Nanobody design against the Nitrosomonas ribonuclease VapC

The surface this nanobody covered on VapC, a ribonuclease from Nitrosomonas, was a patch of helices and adjoining loops, with aromatic and aliphatic side chains set among charged ones. The structures and binding effects described here were all computed, so they are plausible estimates and not measurements.

Target sequence: MTQYLLDTCILIDYFRGNKQAAQFLENLEEPPFLSALTVAELYAGVRNGKERTLLDNLVRLFPVIPLNDEMAVKGGLYRRQYGKSHGVGIVDTLLAATAEQKNLILATCNVKHFPMIENVHCPY

Starting nanobody: QVQLQESGGGLVQAGGSLRLSCVASGRTLDRNIMVWFRQAPGKERKFVAAILGKFTSAAESVKGRFTISRDNAKNTVHLQMNSLKPEDTAVYYCHSEMIRDLDDYWGKGTQVTVSS

Computed backbone of the complex, before any changes:
Amino acid sequence: MTQYLLDTCILIDYFRGNKQAAQFLENLEEPPFLSALTVAELYAGVRNGKERTLLDNLVRLFPVIPLNDEMAVKGGLYRRQYGKSHGVGIVDTLLAATAEQKNLILATCNVKHFPMIENVHCPY
Amino acid sequence: QVQLQESGGGLVQAGGSLRLSCVASGRTLDRNIMVWFRQAPGKERKFVAAILGKFTSAAESVKGRFTISRDNAKNTVHLQMNSLKPEDTAVYYCHSEMIRDLDDYWGKGTQVTVSS
């Protein structure tokens, strides 16, 4: 029943072998969602062919949510409202807007970056 | 070192079913991404299905017809292939990827031939 949207940091930890990240993901009842932005961030950090192959397989396993106009508008307005006061960048606010529109819990290591939404979970 | 061995391929008529198995020897692979790929003659290797724990994914061309599953006790991954079509004809490869150390392993492949 609980469905998550994963922030990039959780996947980076998982990708690097963090046991707590692995335990969190392995205990989920439903596959977590990724934002297309998270996918873009992960591919931007790829360093070699083995990392590329691992990432391709991970992206195939988790459903990816594309960015739509409503998310863009809301994310932009969140950036305007919270950008200076909380140091929140546009990727964070778009992720928040995505989680909100899809009624997902945002799983992240950076709870302080998401004052605009209530349903945020730091899993470790 | 991990070694992967595929089995279960063969010749089958269109509409038929096959069940492929991939047995891992060496270390257990319960936290690995296990993937089936296929390669038709002269073509690039293409994704078929993947499994990580209980999460699965399948290529659009096989969705609803192929099901990937895992038996951790036997260190084995299966691909149940139903409603086979001639375009499914290929060598099917099992692939394992160790997330923690980024090592990957490939099996030698098993031939699936679907006749019309």

Numbering runs sequentially along each chain and follows no antibody scheme. Every change was made in the nanobody, and each variant was compared with the baseline, meaning the best design up to that point.

1. With E97D and M98R in CDR3, predicted binding was essentially unchanged. E97 had rested against target T53 and L54 and hydrogen bonded to N57. The shorter aspartate lost T53 but kept the other two, so either acid could apparently supply the hydrogen bond. Neither methionine nor arginine at 98 made a steady contact. The starting design remained the baseline.

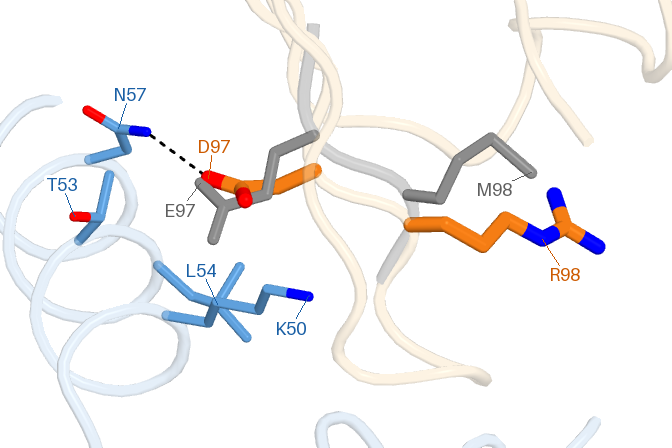
E97D and M98R near target K50, T53, L54 and N57, with old side chains in gray, new ones in orange and target residues in blue. Dashes in these pictures mark polar contacts in a single prediction; only those that persist from model to model count as bonds in the text.

2. R31L in CDR1, L52R and S57R in CDR2, and R100H in CDR3 were together predicted to impair binding, and were dropped. The variant could not be placed reliably on the target, so only the old contacts offered clues. R31 had formed a salt bridge with target E26, which leucine cannot do, and R100 had lain against target G17. L52 had sat on target Y14 and L61, a greasy spot poorly suited to a charge. S57 had hydrogen bonded to the backbone of target R60, where a second arginine might be repelled. Any of these could have contributed.

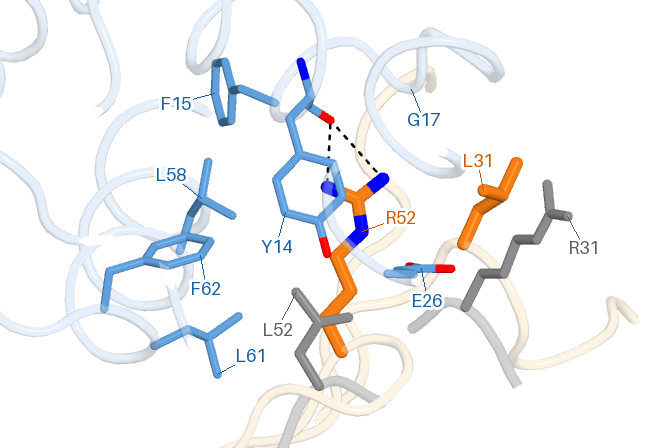
L52R and R31L, shown with target Y14, F15, E26, L58 and L61.

3. Combining I51L and L52I in CDR2 with I99N and D103N in CDR3 reduced predicted binding, and the baseline stayed. Again the binding geometry was uncertain. I51 and D103 had only grazed target L61 and K50, respectively, whereas L52 and I99 were well engaged. I99 had covered target Y14, F15 and L54, so a polar asparagine on that hydrophobic surface was a plausible culprit, though it was not tested alone.

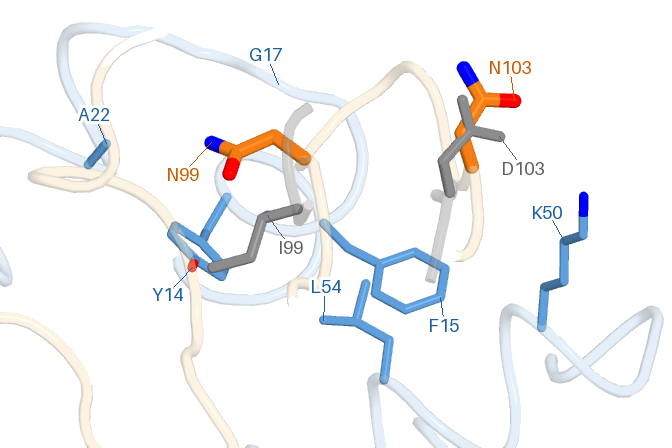
I99N and D103N, shown with target Y14, F15, K50 and L54.

4. I33D in CDR1 and F55I in CDR2 were predicted to destabilize the complex and were not kept. No dependable arrangement emerged. I33 had nestled against target N57, L58 and L61, and burying a carboxylate beside leucines is usually costly. F55 had spread across target L28, E30, P31, P32 and F62, an area isoleucine would probably cover less well.

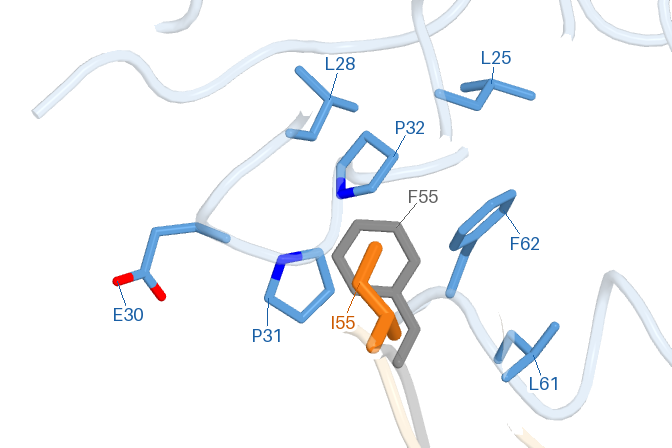
F55I beside target L28, E30, P31, P32 and F62.

5. The set L52R, F55L, S57D and R100K, spanning CDR2 and CDR3, was predicted to diminish binding and was discarded. Its position on the target was also unresolved. It put a charge at hydrophobic position 52, removed the ring at 55 and placed an acid near the backbone of target R60. Those seemed likelier liabilities than the conservative lysine at 100, but the effects could not be separated.

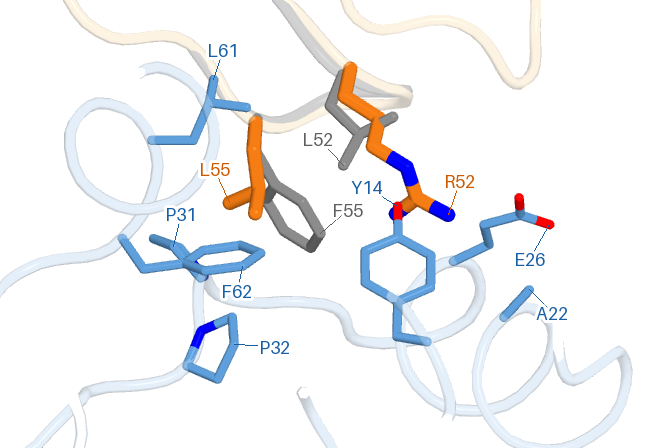
F55L and L52R, with the variant laid onto the earlier design's pose, near target Y14, P31, P32, L61 and F62.

6. D104E in CDR3 left predicted binding about the same. The aspartate had just brushed target K50, and the longer glutamate brushed both K50 and T53. Binder I33 also picked up target L54. These small additions apparently counted for little, and the starting design was retained.

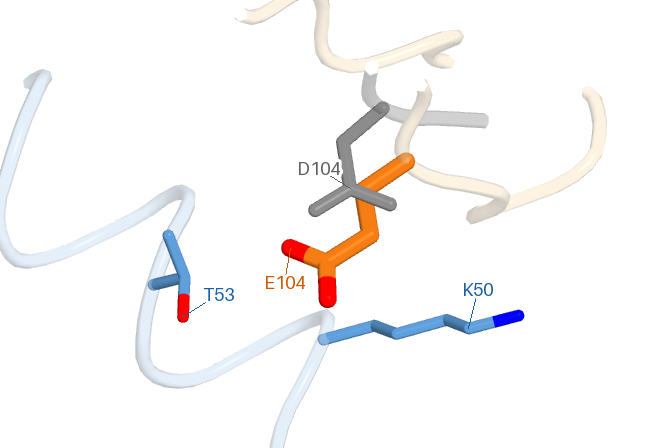
D104E next to target K50 and T53.

7. G53I in CDR2 and I99P in CDR3 were predicted to improve binding, and the pair became the new baseline. Glycine had made no steady contact, while isoleucine reached target L25 and E26, adding nonpolar surface to the interface. Proline kept target Y14 and F15, gave up L54 and may have stiffened the loop. Elsewhere, binder R31 gained a backbone hydrogen bond to target Y14 and binder D104 a salt bridge with target K50, while a few other contacts faded. Neither change could be credited alone.

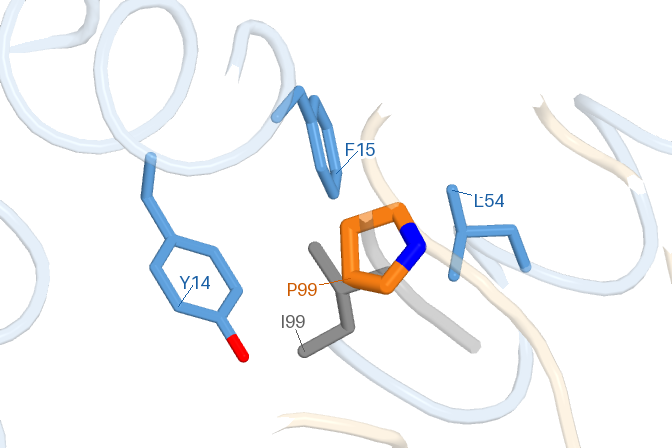
I99P with target Y14, F15 and L54.

8. R100F, a single change in CDR3, was predicted to boost binding greatly and was carried forward. In the baseline, R100 had interacted through a backbone-to-backbone hydrogen bond with target F15. Phenylalanine instead settled among target I12, F15, L42 and L58, and binder L52 and M98 also closed in on F15. Binder R31 lost its hydrogen bond to target Y14 and its contact with A22. The likely explanation was that an uncharged ring could fill a hydrophobic pocket that arginine had left unused.

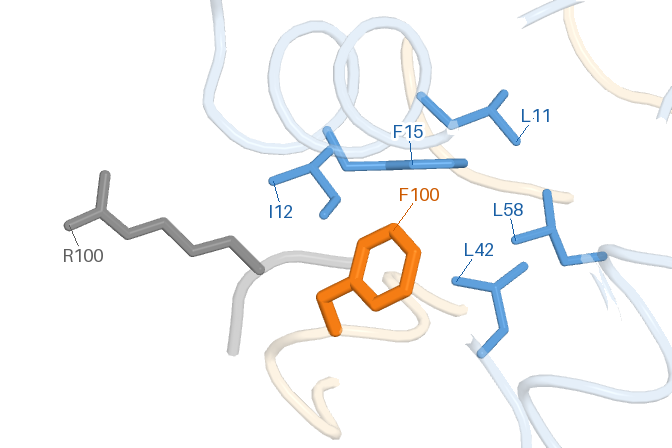
R100F, with the old binder laid onto the new pose, among target L11, I12, F15, L42 and L58.

9. For F55W in CDR2, predicted binding was effectively unchanged. Tryptophan preserved the phenylalanine's contacts with target L28, E30, P31, P32 and F62 and extended to L25. One hydrogen bond appeared elsewhere and another vanished. The site seemed to accept either aromatic, and the baseline kept F55.

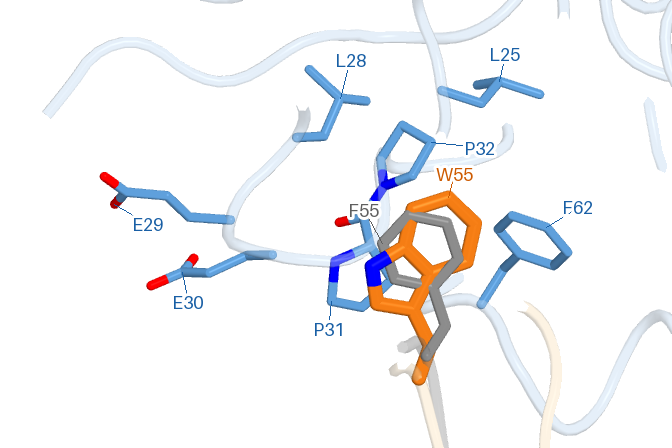
F55W against target L25, L28, E30, P31, P32 and F62.

10. R31I in CDR1, along with I51K, L52R and F55S in CDR2, was predicted to impair binding severely, and the set was dropped. The variant had no trustworthy placement. R31 had leaned on target Y14, and I51 had been marginal. L52 had by then contacted target Y14, F15 and L61, so arginine there, together with a small serine replacing the ring at 55, probably disrupted two hydrophobic patches at once.

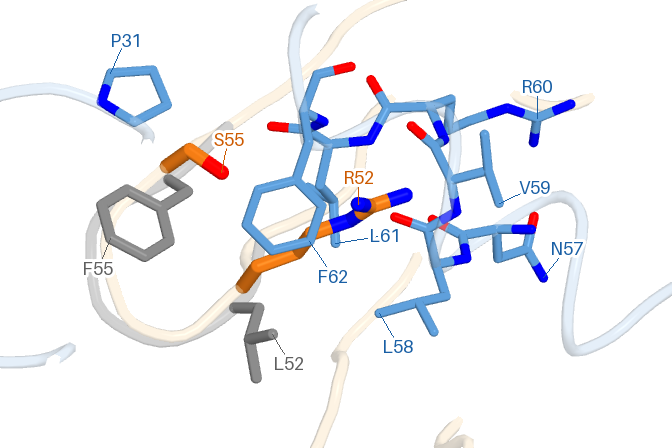
F55S and L52R, with the variant laid onto the earlier design's pose, near target P31, L58, L61 and F62.

11. With R31I and I33L in CDR1 and A50Y and I53L in CDR2, predicted binding fell sharply, so the baseline held. The complex could not be modelled with confidence. I33 had fitted against target F15, L58 and L61, and I53 against target Y14, L25 and E26, and leucine changed the branching at both. A50 had only skimmed target L61, but tyrosine may have been too bulky there. The old contacts did not single out a cause.

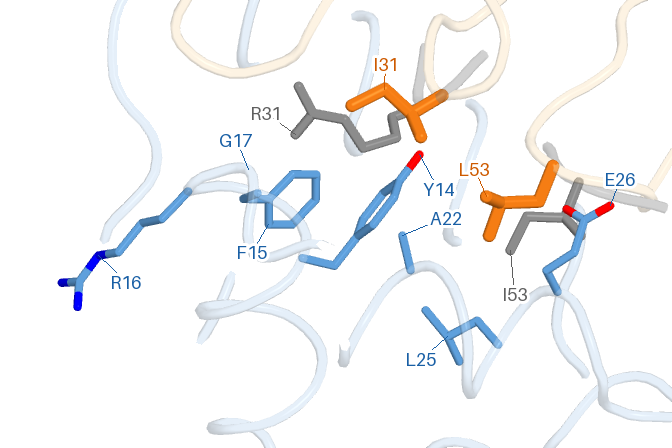
I53L and R31I, shown with target Y14, F15, A22, L25 and E26.

12. F55W in CDR2 plus M98R, D101V and D104E in CDR3 was predicted to stabilize the complex, and all four entered the baseline. W55 again added target L25. R98 kept the methionine's contact with target F15 and also hydrogen bonded to its backbone. V101 stayed peripheral, near target F15 and R16. E104 retained the salt bridge with target K50 and laid its longer chain against K50 and L54, while binder R31 regained its salt bridge with target E26. F55W, D104E and M98R had each appeared in neutral variants, so the gain may have come from accumulated small effects, the altered context or D101V.

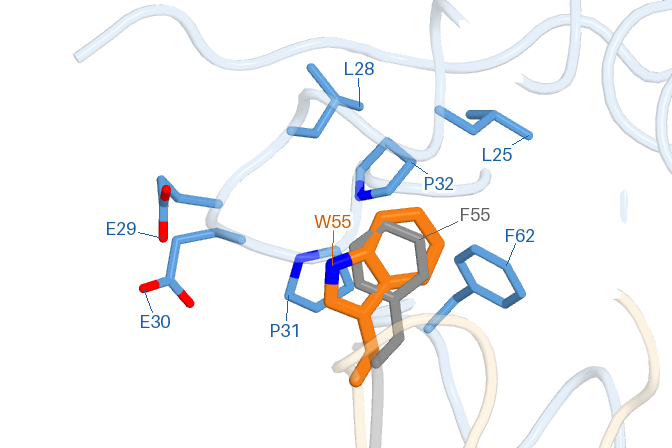
F55W with target L25, L28, E29, E30, P31, P32 and F62.

13. I33L in CDR1 was predicted to have little effect on binding and was not adopted. Leucine held on to target L58 and L61 and traded F15 for N57. Either aliphatic side chain seemed adequate, which suggested that I33L alone had not caused the drop in variant 11.

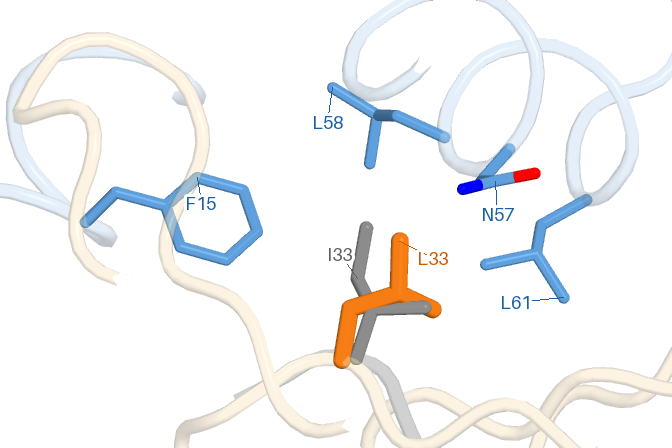
I33L beside target F15, N57, L58 and L61.

14. I33F in CDR1, T56Y in CDR2, and F100Y and L102F in CDR3 were predicted to diminish binding greatly, and none was kept. Y100 hydrogen bonded to the backbone of target L42 but lost L11 and L58, both of which F100 had reached in this baseline. F33 shifted from target F15 toward L54 and N57, position 102 left target E51 and merely grazed R47, and Y56 stayed marginal. The hydrogen bonds from binder S57 to target R60 and from binder E97 to target N57 both disappeared. The added bulk may have pushed the surfaces out of register, and the new hydroxyl may have suited the pocket poorly.

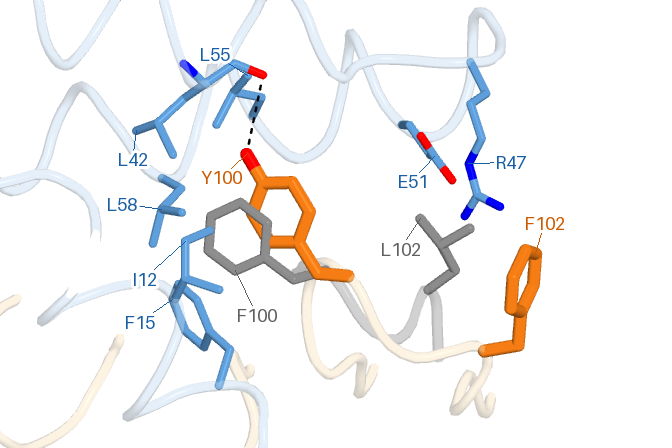
F100Y and L102F, shown with target I12, F15, L42, R47, E51 and L58.

15. Predicted binding was reduced by R31Y in CDR1, L52I in CDR2, and H95G and L102S in CDR3, leaving the baseline in place. Y31 contacted target Y14, G17 and A22 and made a backbone hydrogen bond to Y14, but gave up the salt bridge with E26. I52 kept the leucine's partners. S102 only brushed target E51 and its neighbors, and G95 lost the histidine's faint contacts with target L54 and N57. The missing salt bridge, looser packing or a more flexible CDR3 could each have mattered.

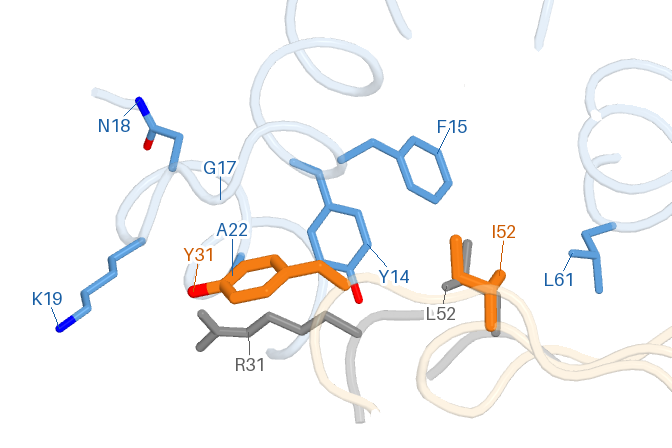
R31Y and L52I near target Y14, F15, G17, A22 and L61.

16. W55R in CDR2 was predicted to impair binding and was rejected. Arginine touched only target P31 and L61, surrendering L25, L28, E30, P32 and F62, and binder K54 no longer rested against target E29. The nearby glutamates might have seemed to invite a positive charge, but this isolated change suggested that covering the nonpolar surface mattered more.

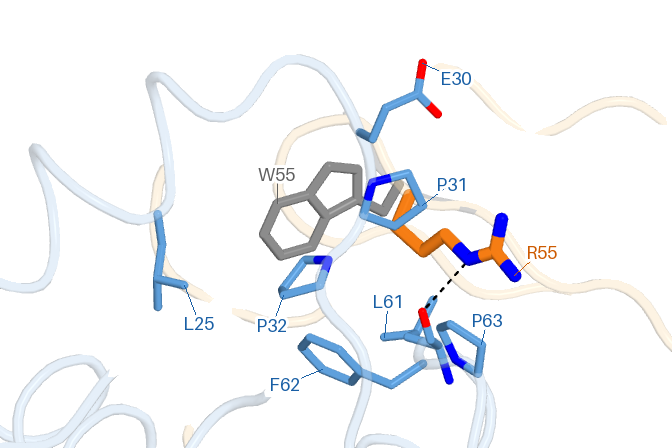
W55R with target L25, E30, P31, P32, L61 and F62.

The best design overall was variant 12, which carried G53I, F55W, M98R, I99P, R100F, D101V and D104E. It had a confidently modelled interface and was predicted to bind far better than the start.

Final nanobody: QVQLQESGGGLVQAGGSLRLSCVASGRTLDRNIMVWFRQAPGKERKFVAAILIKWTSAAESVKGRFTISRDNAKNTVHLQMNSLKPEDTAVYYCHSERPFVLDEYWGKGTQVTVSS

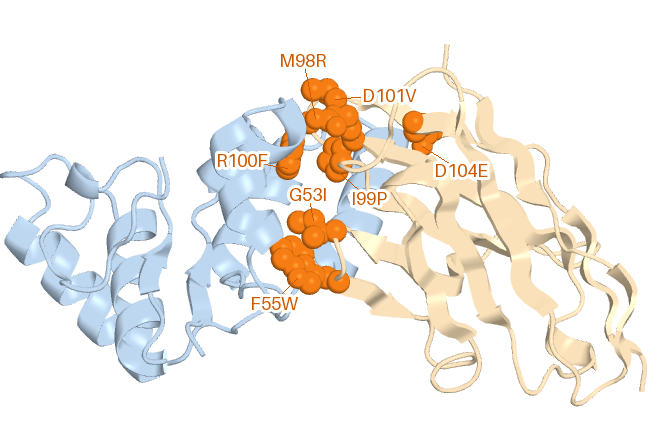
The whole final complex, with the target in pale blue, the binder in pale orange and the side chains that differ from the start as orange spheres.

For this target, the predictions favored hydrophobic coverage above all. The clearest preference was for phenylalanine at binder position 100, in the pocket formed by target L11, I12, F15, L42 and L58. Next came an aromatic at 55, either phenylalanine or tryptophan, over target L28, P31, P32 and F62. Between them, the favored designs had aliphatic residues at 33 and 52 against target F15 and L61, plus the jointly introduced I53 and P99.

Around that core, the best model kept salt bridges from binder R31, K54 and E104 to target E26, E29 and K50, respectively. It also had hydrogen bonds from binder S57 and R98 to the target backbone, and from E97 to target N57, though the individual value of these polar contacts was not established. The predictions argued directly against arginine at 55. Less firmly, since the changes came in groups, they disfavored charges at 33, 52 or 57, a polar residue at 99, smaller nonaromatic residues at 55, and several bulkier aromatics added at once.